The target is a DUF2507 domain-containing protein from Bacillaceae.

Target sequence: MEEYTKIDQNTISSLVTTGAGYDIMRYQTLPDFLGQDAPYLLYLMGKNMARKTLINNYDELYEFFQYMGWGDLSLVKEKKKEMIFRLTGHIIEKRLSQDLFHIDYRIECGFLAETIQTLTGETYECLEEKYTKEKYIELTAMIT

Starting minibinder: GWREDLLAIYAASAPASPEVREAFRRIVEEALKAGNARSAASHQYRELTKMVRELRRQGKDPTDRDVKTLLKLLKLFDEVAEAYLQ

Computed backbone of the complex, before any changes:
């Protein structure tokens, strides 16, 4: 049985991220297809994507978020049982200011939880919170 | 199968407060009516995350017994879901 090759940073940097095509597929078409289970399934898809992506440290994690068009990820606070991240940047602000479709961060949360588990050896679950007025998203990874 | 696995997870709720244990019991009972593991896991995940968000809105964090218990339950459901979604 051949094991699949993880996507590394050189591969990611060579890919071209589309604008409208990505947003429509990611925030409308895919959740509509997945239906009522979308929030959970998207979270699992994020974890699966992380398992197939080689991230060796937090700098590579932040770069991956940028290449994917997921926003500028930064660690805001690290506590014993949780890590609090923030998504910022122009793409986040634009997505927060539009009404065309519901923007979820379920894939991003799943990816973050699984990546942190790989980097630290502890299992995490991640929840997101939108701060529309403050123009950022908070992603909280909590140890299980 | 997956129904037995869900029932085994119920025991992990024991450290939580009586209110959380009762709420979780009802979530498990409803999830067992699902026709497949995917729908059962999705239902439980949605309800558990709703409970965690409510406790966090109250200012609680993973040191709180209820938050800690709910996070452990979420981990166990992820494991069950992955076993049956492959």
């Amino acid at each position: 049985m051949e094991e699949y090759t993880k996507i590394d940073q050189n591969t990611i940097s060579s890919l071209v991220t589309t604008g409208a095509g990505y947003d429509i597929m990611r925030y409308q078409t895919l959740p509509d297809f997945l239906g009522q289970d979308a929030p959970y399934l998207l979270y699992l898809m994020g974890k699966n994507m992380a398992r197939k992506t080689l991230i060796n440290n937090y700098d590579e994690l932040y770069e991956f978020f940028q290449y994917m068009g997921w926003g500028d990820l930064s660690l805001v606070k690290e506590k014993k049982k949780e890590m609090i991240f923030r998504l910022t940047g122009h793409i986040i602000e634009k997505r927060l200011s539009q009404d065309l479709f519901h923007i979820d961060y379920r894939i991003e949360c799943g990816f973050l939880a699984e990546t942190i588990q790989t980097l630290t050896g502890e299992t995490y679950e991640c929840l997101e919170e939108k701060y529309t007025k403050e123009k950022y998203i908070e992603l909280t990874a909590m140890i299980t | 199968g997956w129904r037995e696995d869900l029932l085994a997870i119920y025991a992990a709720s024991a450290p939580a407060s009586p209110e959380v244990r009762e709420a979780f019991r009802r979530i498990v009972e409803e999830a067992l009516k699902a026709g497949n593991a995917r729908s059962a896991a999705s239902h439980q995940y949605r309800e558990l995350t709703k409970m965690v968000r409510e406790l966090r809105r109250q200012g609680k964090d993973p040191t709180d017994r209820d938050v800690k218990t709910l996070l452990k339950l979420l981990k166990l459901f992820d494991e069950v879901a992955e076993a049956y979604l492959q």

Every structure we discuss is computed, and every effect on binding is a prediction rather than a measurement.

## Step 1: R38L/P62I

The R38L/P62I variant is predicted to bind worse than the starting design, our baseline. Binder R38, in helix 3, forms a salt bridge with target D37, while P62, in a loop, rests against target K81, E82 and M142. The mutations remove a charge and a rigid proline, but the variant cannot be placed reliably on the target, so we can't say which matters.

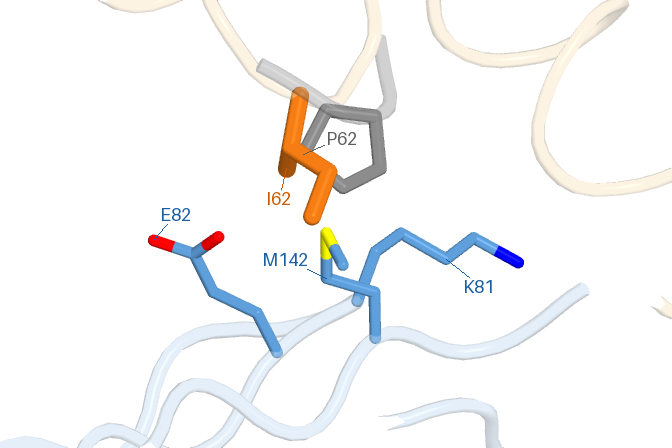
P62I beside target K81, E82 and M142, with the old side chain gray, the new one orange and target residues blue. These views use one predicted model apiece and draw its polar contacts as dashes; only those that persist from model to model count as bonds in the text.

## Step 2: V52F

The V52F change seems to hurt predicted binding. Binder V52, in helix 3, sits against target L127. Phenylalanine is also hydrophobic but much bulkier, so crowding is plausible, though we have no dependable model of the complex to check.

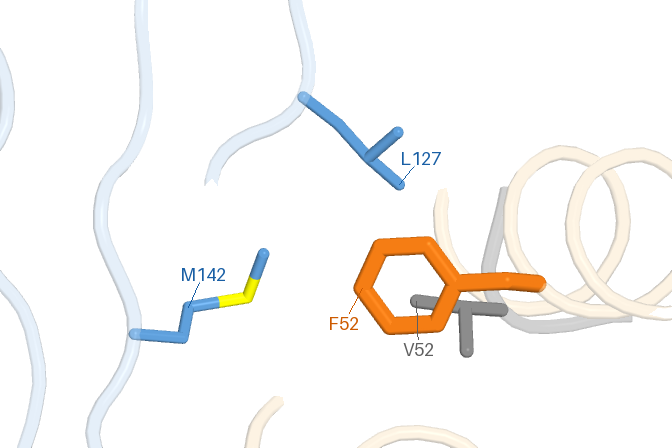
V52F with target L127 and M142.

## Step 3: R38I/K68Q

Introducing R38I/K68Q greatly raises predicted affinity, and this becomes the baseline. Binder position 38 trades its salt bridge with target D37 for hydrophobic packing against target L41. Position 68, in helix 4, goes from no steady contact to grazing target K81. Elsewhere, binder S39 gains a hydrogen bond to target D37, and binder D78 gains hydrogen bonding to target Y40. The new packing may seat the binder better, but we can't credit either mutation alone.

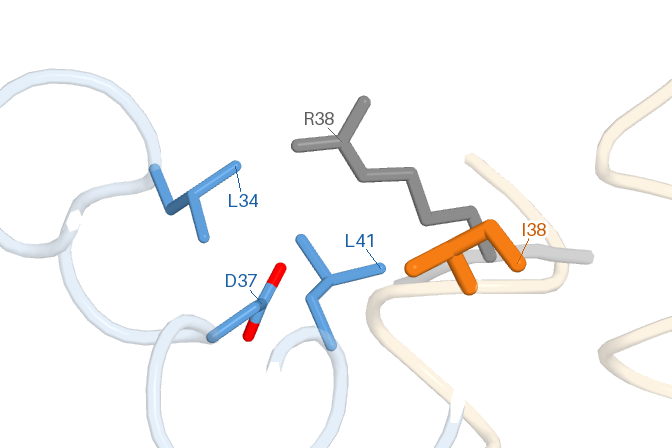
R38I with target L34, D37 and L41.

## Step 4: Y45R/E82D

For Y45R/E82D, the computed call is worse. Binder Y45, in helix 3, lies against target Y40, Y43 and R106 and hydrogen-bonds to R106. Arginine still meets both tyrosines and adds a salt bridge to target E125, but brings positive charge near R106. In helix 4, shortening binder E82 loses its contact with target L44 and its salt bridge to R51. Either could be costly.

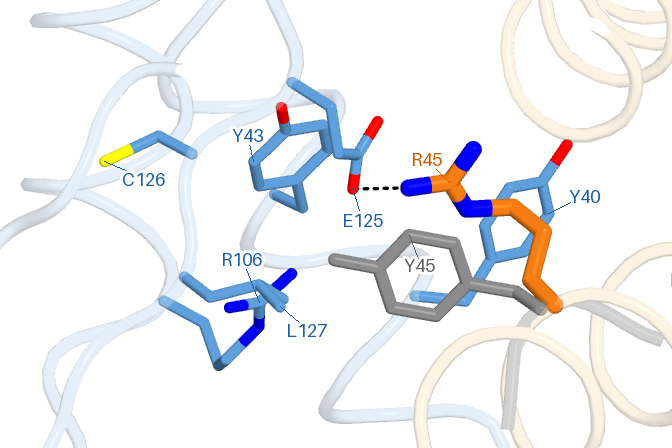
Y45R with target Y40, Y43, R106 and E125.

## Step 5: S42M/L71K

The S42M/L71K form is expected to grip the target far less tightly. Binder S42, in helix 3, hydrogen-bonds to target D37 and nestles against Y40; binder L71, in helix 4, lies on target M142 and T144. No reliable pose emerges, so we can only suspect excess bulk at 42 or a poorly accommodated charge at 71.

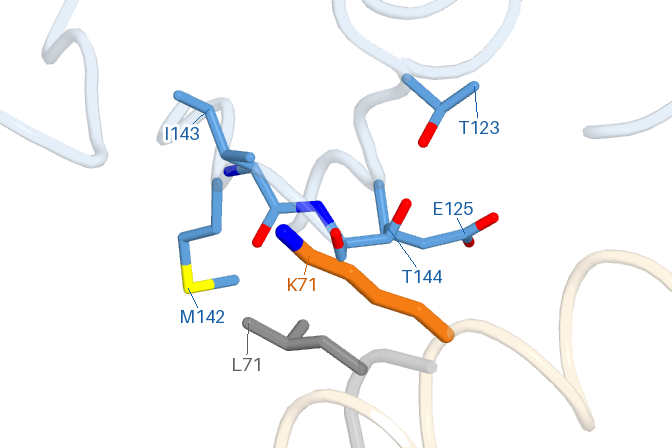
L71K, laid onto the earlier design's pose, with target E125, M142 and T144.

## Step 6: S39D/Y45M

The S39D/Y45M variant probably binds worse, according to the prediction. In helix 3, binder D39 replaces a hydrogen bond to target D37 with a like charge beside it. Binder M45 touches target P39 and Y40 but gives up Y43 and R106. Both repulsion and the missing tyrosine may contribute.

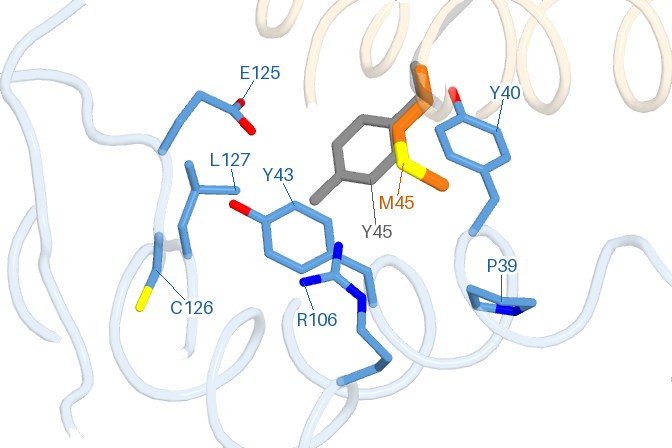
Y45M with target P39, Y40, Y43 and R106.

## Step 7: L74Y

The L74Y change seems to hurt badly in the model. Either side chain at this helix 4 position leans on target E125. The losses lie farther away: binder I38 leaves target L41, and binder D78 stops hydrogen-bonding to target Y40. Perhaps the larger ring shifts how the whole binder sits.

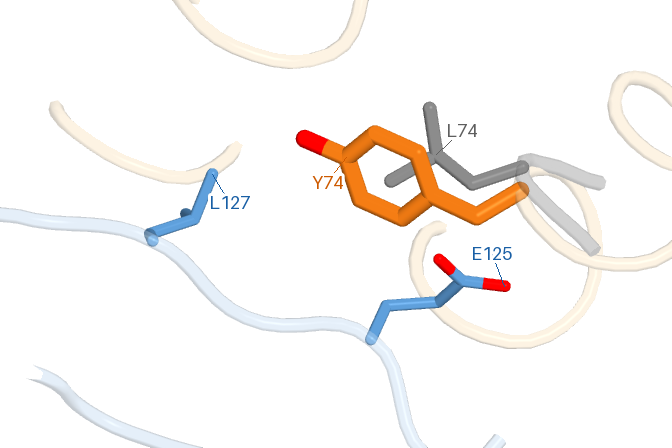
L74Y with target E125 and L127.

## Step 8: I38T/Y45M

Introducing I38T/Y45M sharply lowers predicted affinity. Where binder I38 presses against target L41, the smaller, more polar threonine only brushes the surface. Binder M45 keeps target Y40 and Y43 but loses R106, and binder D78 again loses its hydrogen bonding to Y40. We can't apportion the damage between the mutations.

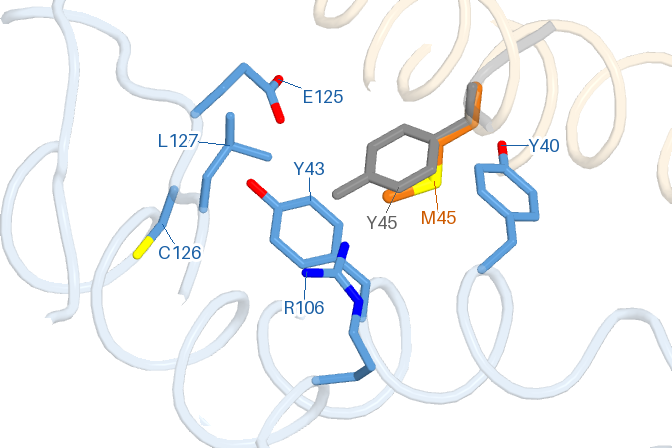
Y45M with target Y40, Y43 and R106.

## Step 9: D78T/A81K

For D78T/A81K, both in helix 4, the prediction comes out worse. Binder T78 contacts target Y43, L44 and K47, but lacks the aspartate's salt bridge to K47 and hydrogen bonding to Y40. Lysine at binder position 81 keeps alanine's contact with target Y40 and reaches L44 too. The added packing apparently can't repay the lost polar interactions, though neither mutation is tested alone.

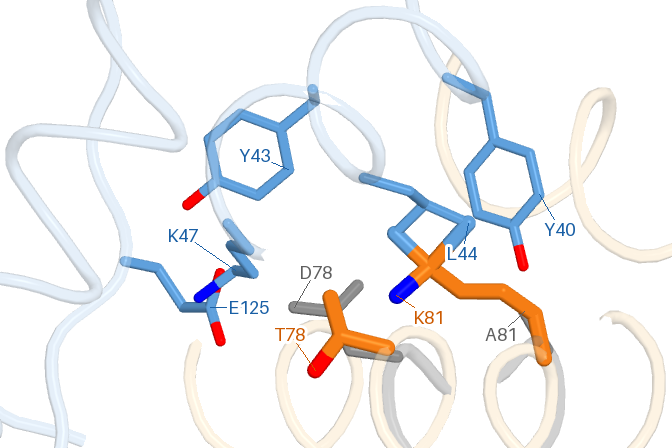
D78T/A81K with target Y40, Y43, L44 and K47.

## Step 10: A41L/T49Q

The A41L/T49Q form is modelled as gripping less tightly. Both positions lie in the binder's helix 3, and both keep their partners: 41 skims target Y40, and 49 rests on target L127. Nearby, binder Y45 loses its packing against target R106 and picks up E125, a rearrangement that may be unfavorable.

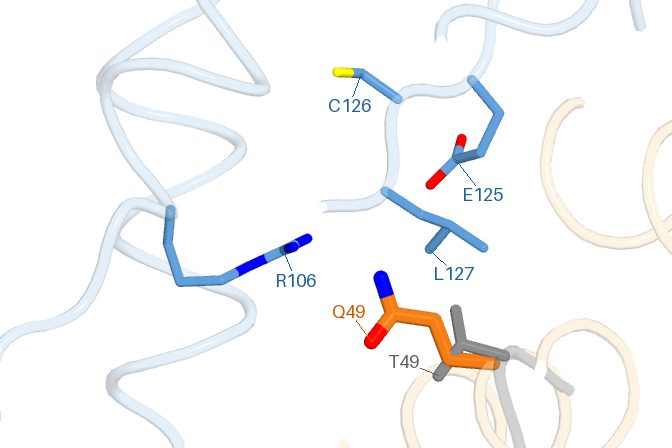
T49Q with target R106, E125 and L127.

## Step 11: A41L

The A41L variant is predicted to bind far better, so the baseline now carries R38I/A41L/K68Q. Like alanine, leucine makes only glancing contact with target Y40, so the contacts don't explain the gain. We do learn something about step 10: that design differs from this one only by T49Q, so the glutamine evidently outweighs a helpful mutation.

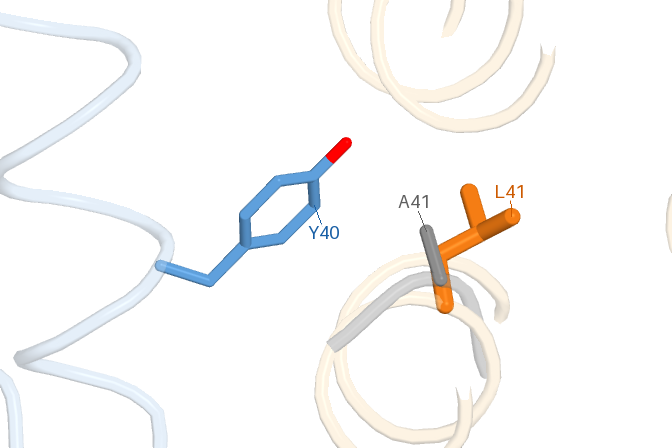
A41L with target Y40.

## Step 12: S42K/Y45T

The S42K/Y45T change seems to hurt predicted binding severely. A long, charged lysine replaces the serine that fits against target D37 and Y40, while a short threonine replaces the ring spanning target Y40, Y43 and R106. Both sets of contacts may suffer, but the variant's placement is too uncertain to tell.

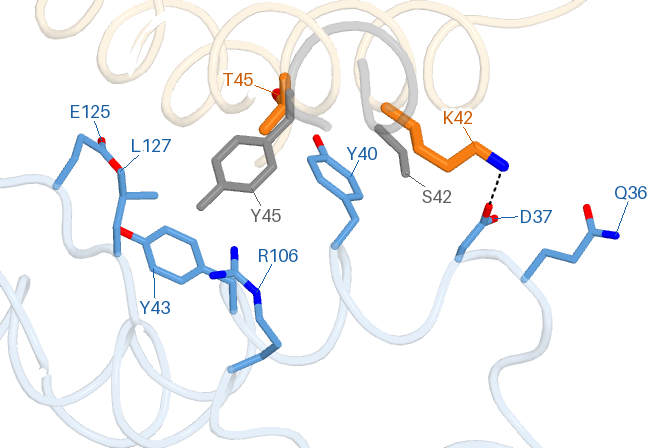
S42K/Y45T with target D37, Y40, Y43 and R106.

## Step 13: S39K

Introducing S39K lowers computed affinity by a wide margin. The binder's serine hydrogen-bonds to target D37; lysine lies against that same residue and forms a salt bridge. That sounds attractive, and the contacts don't account for the loss. With aspartate also appearing in a losing variant, we might infer that this position prefers something small and neutral.

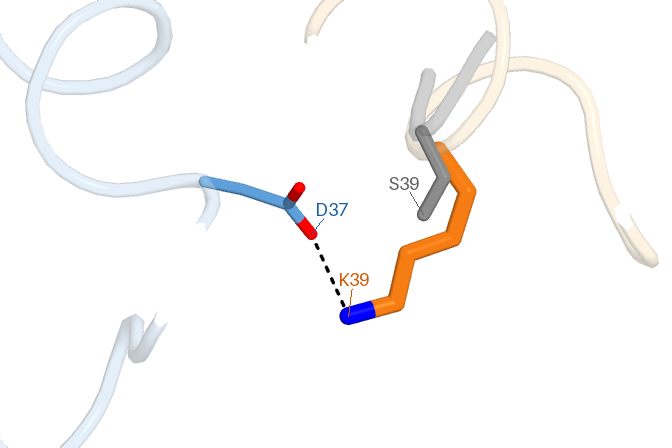
S39K with target D37.

## Step 14: S42Y

For S42Y, the computed call is worse. Tyrosine keeps contact with target D37 and Y40 and adds P39, but loses serine's hydrogen bond to D37. Binder Y45 also comes away from target Y43. A small hydrogen-bonding side chain seems to suit position 42, consistent with the paired methionine and lysine mutations earlier.

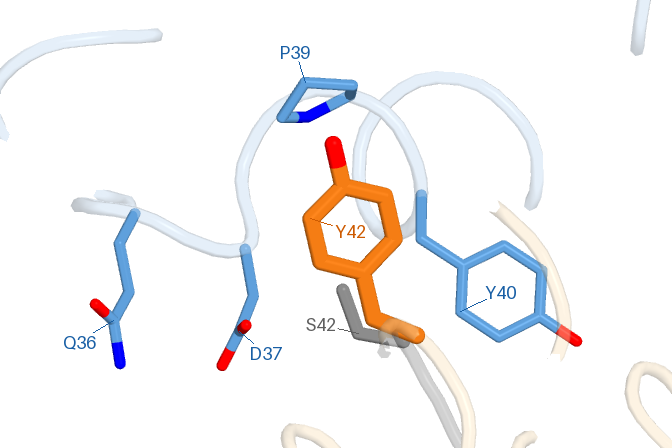
S42Y with target Q36, D37, P39 and Y40.

## Step 15: Y45V/L85R

The Y45V/L85R form has a much weaker predicted grip. Binder V45 reaches only target Y40, losing Y43 and R106. Near the end of helix 4, binder L85 packs against target L41, whereas arginine merely grazes L41 and L44. Binder D78 also loses its hydrogen bonding to target Y40. Thinner packing at both sites is a likely cause.

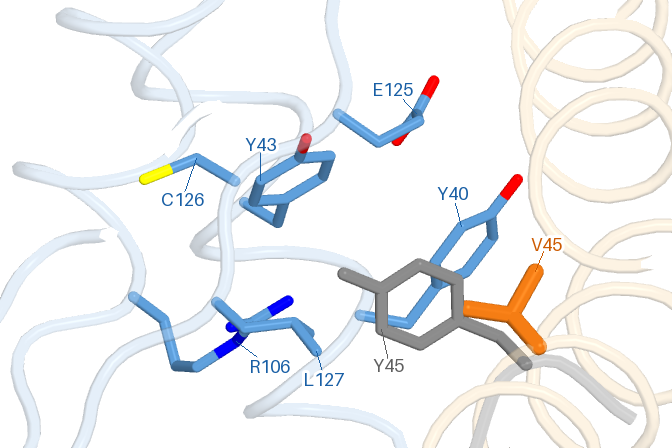
Y45V with target Y40, Y43 and R106.

## Step 16: Y45F

The Y45F change is predicted to hurt a great deal. We remove only a hydroxyl: the ring still meets target Y40, Y43 and R106, but the hydrogen bond to R106 disappears. Other contacts shift too, with binder E82 leaving target L44. Every replacement at 45 lacks that hydrogen bond, which suggests that it matters and that packing alone is insufficient.

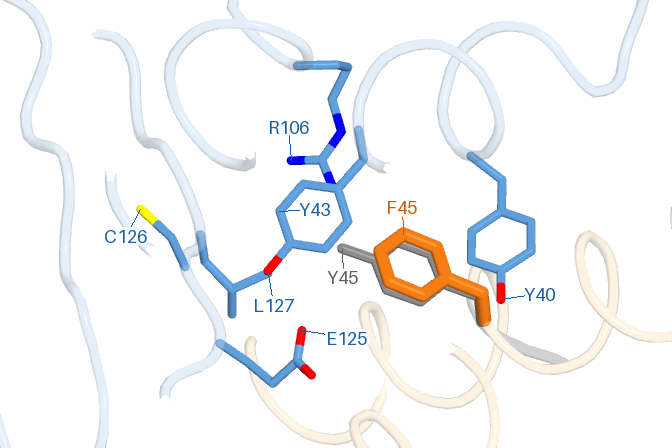
Y45F with target Y40, Y43 and R106.

## Step 17: R46V/L74E

Introducing R46V/L74E greatly reduces expected affinity. Binder R46, in helix 3, scarcely reaches target Q36, while binder L74 rests on target E125. A glutamate at 74 could repel E125, but with paired mutations and no trustworthy pose, that remains a guess.

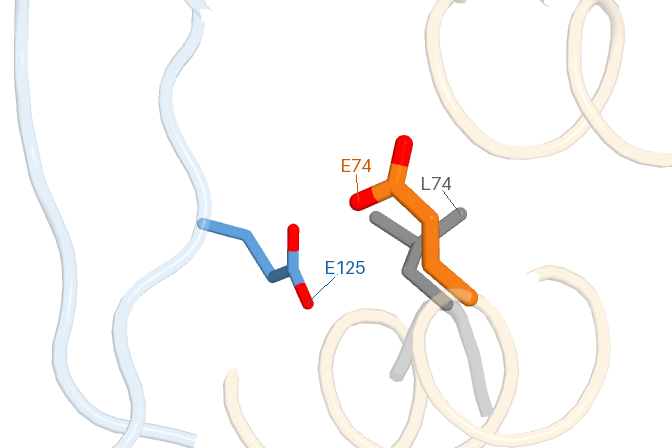
L74E with target E125.

## What this target wants

The best design by prediction comes from step 11. It carries R38I/A41L/K68Q, ranks far above the start and has a confidently modelled interface.

Final sequence: GWREDLLAIYAASAPASPEVREAFRRIVEEALKAGNAISALSHQYRELTKMVRELRRQGKDPTDRDVQTLLKLLKLFDEVAEAYLQ

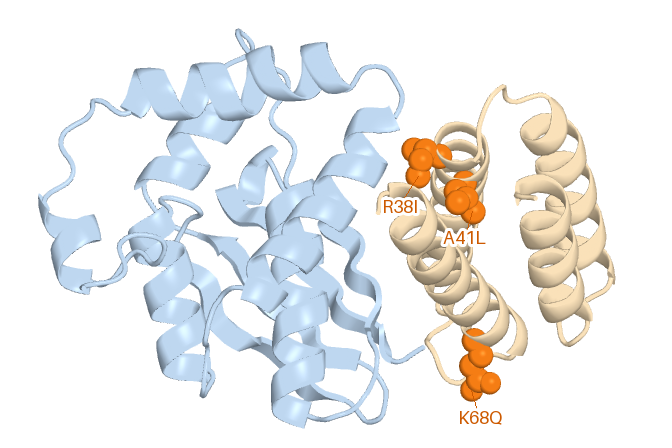
The whole final complex, with the target pale blue, the binder pale orange and the R38I/A41L/K68Q side chains as orange spheres.

The predictions favor an interface carried by binder helices 3 and 4. On helix 3, the clearest preference is tyrosine at 45, with its ring against target Y40 and Y43 and a hydrogen bond to R106. Small serines at 39 and 42 suit target D37. Leucine at 41 is strongly favored, for reasons the contacts don't reveal. Isoleucine at 38 covers target L41, though its gain comes together with K68Q, and compact T49 and V52 suit target L127.

On helix 4, the favored design has acidic D78 and E82 facing target K47 and R51, with D78 also hydrogen-bonding to target Y40. Leucines at 71, 74 and 85 meet target M142, E125 and L41, respectively; of these helix 4 positions, only 74 is tested alone. Binder R53, never varied, forms salt bridges with target E128 and E129, and binder P62 adds packing from the loop.

The predictions argue against bulky rings at 42, 52 and 74, lysine at 39, glutamine at 49 and losing the hydroxyl at 45. They also warn us that an extra salt bridge or contact need not make a better design.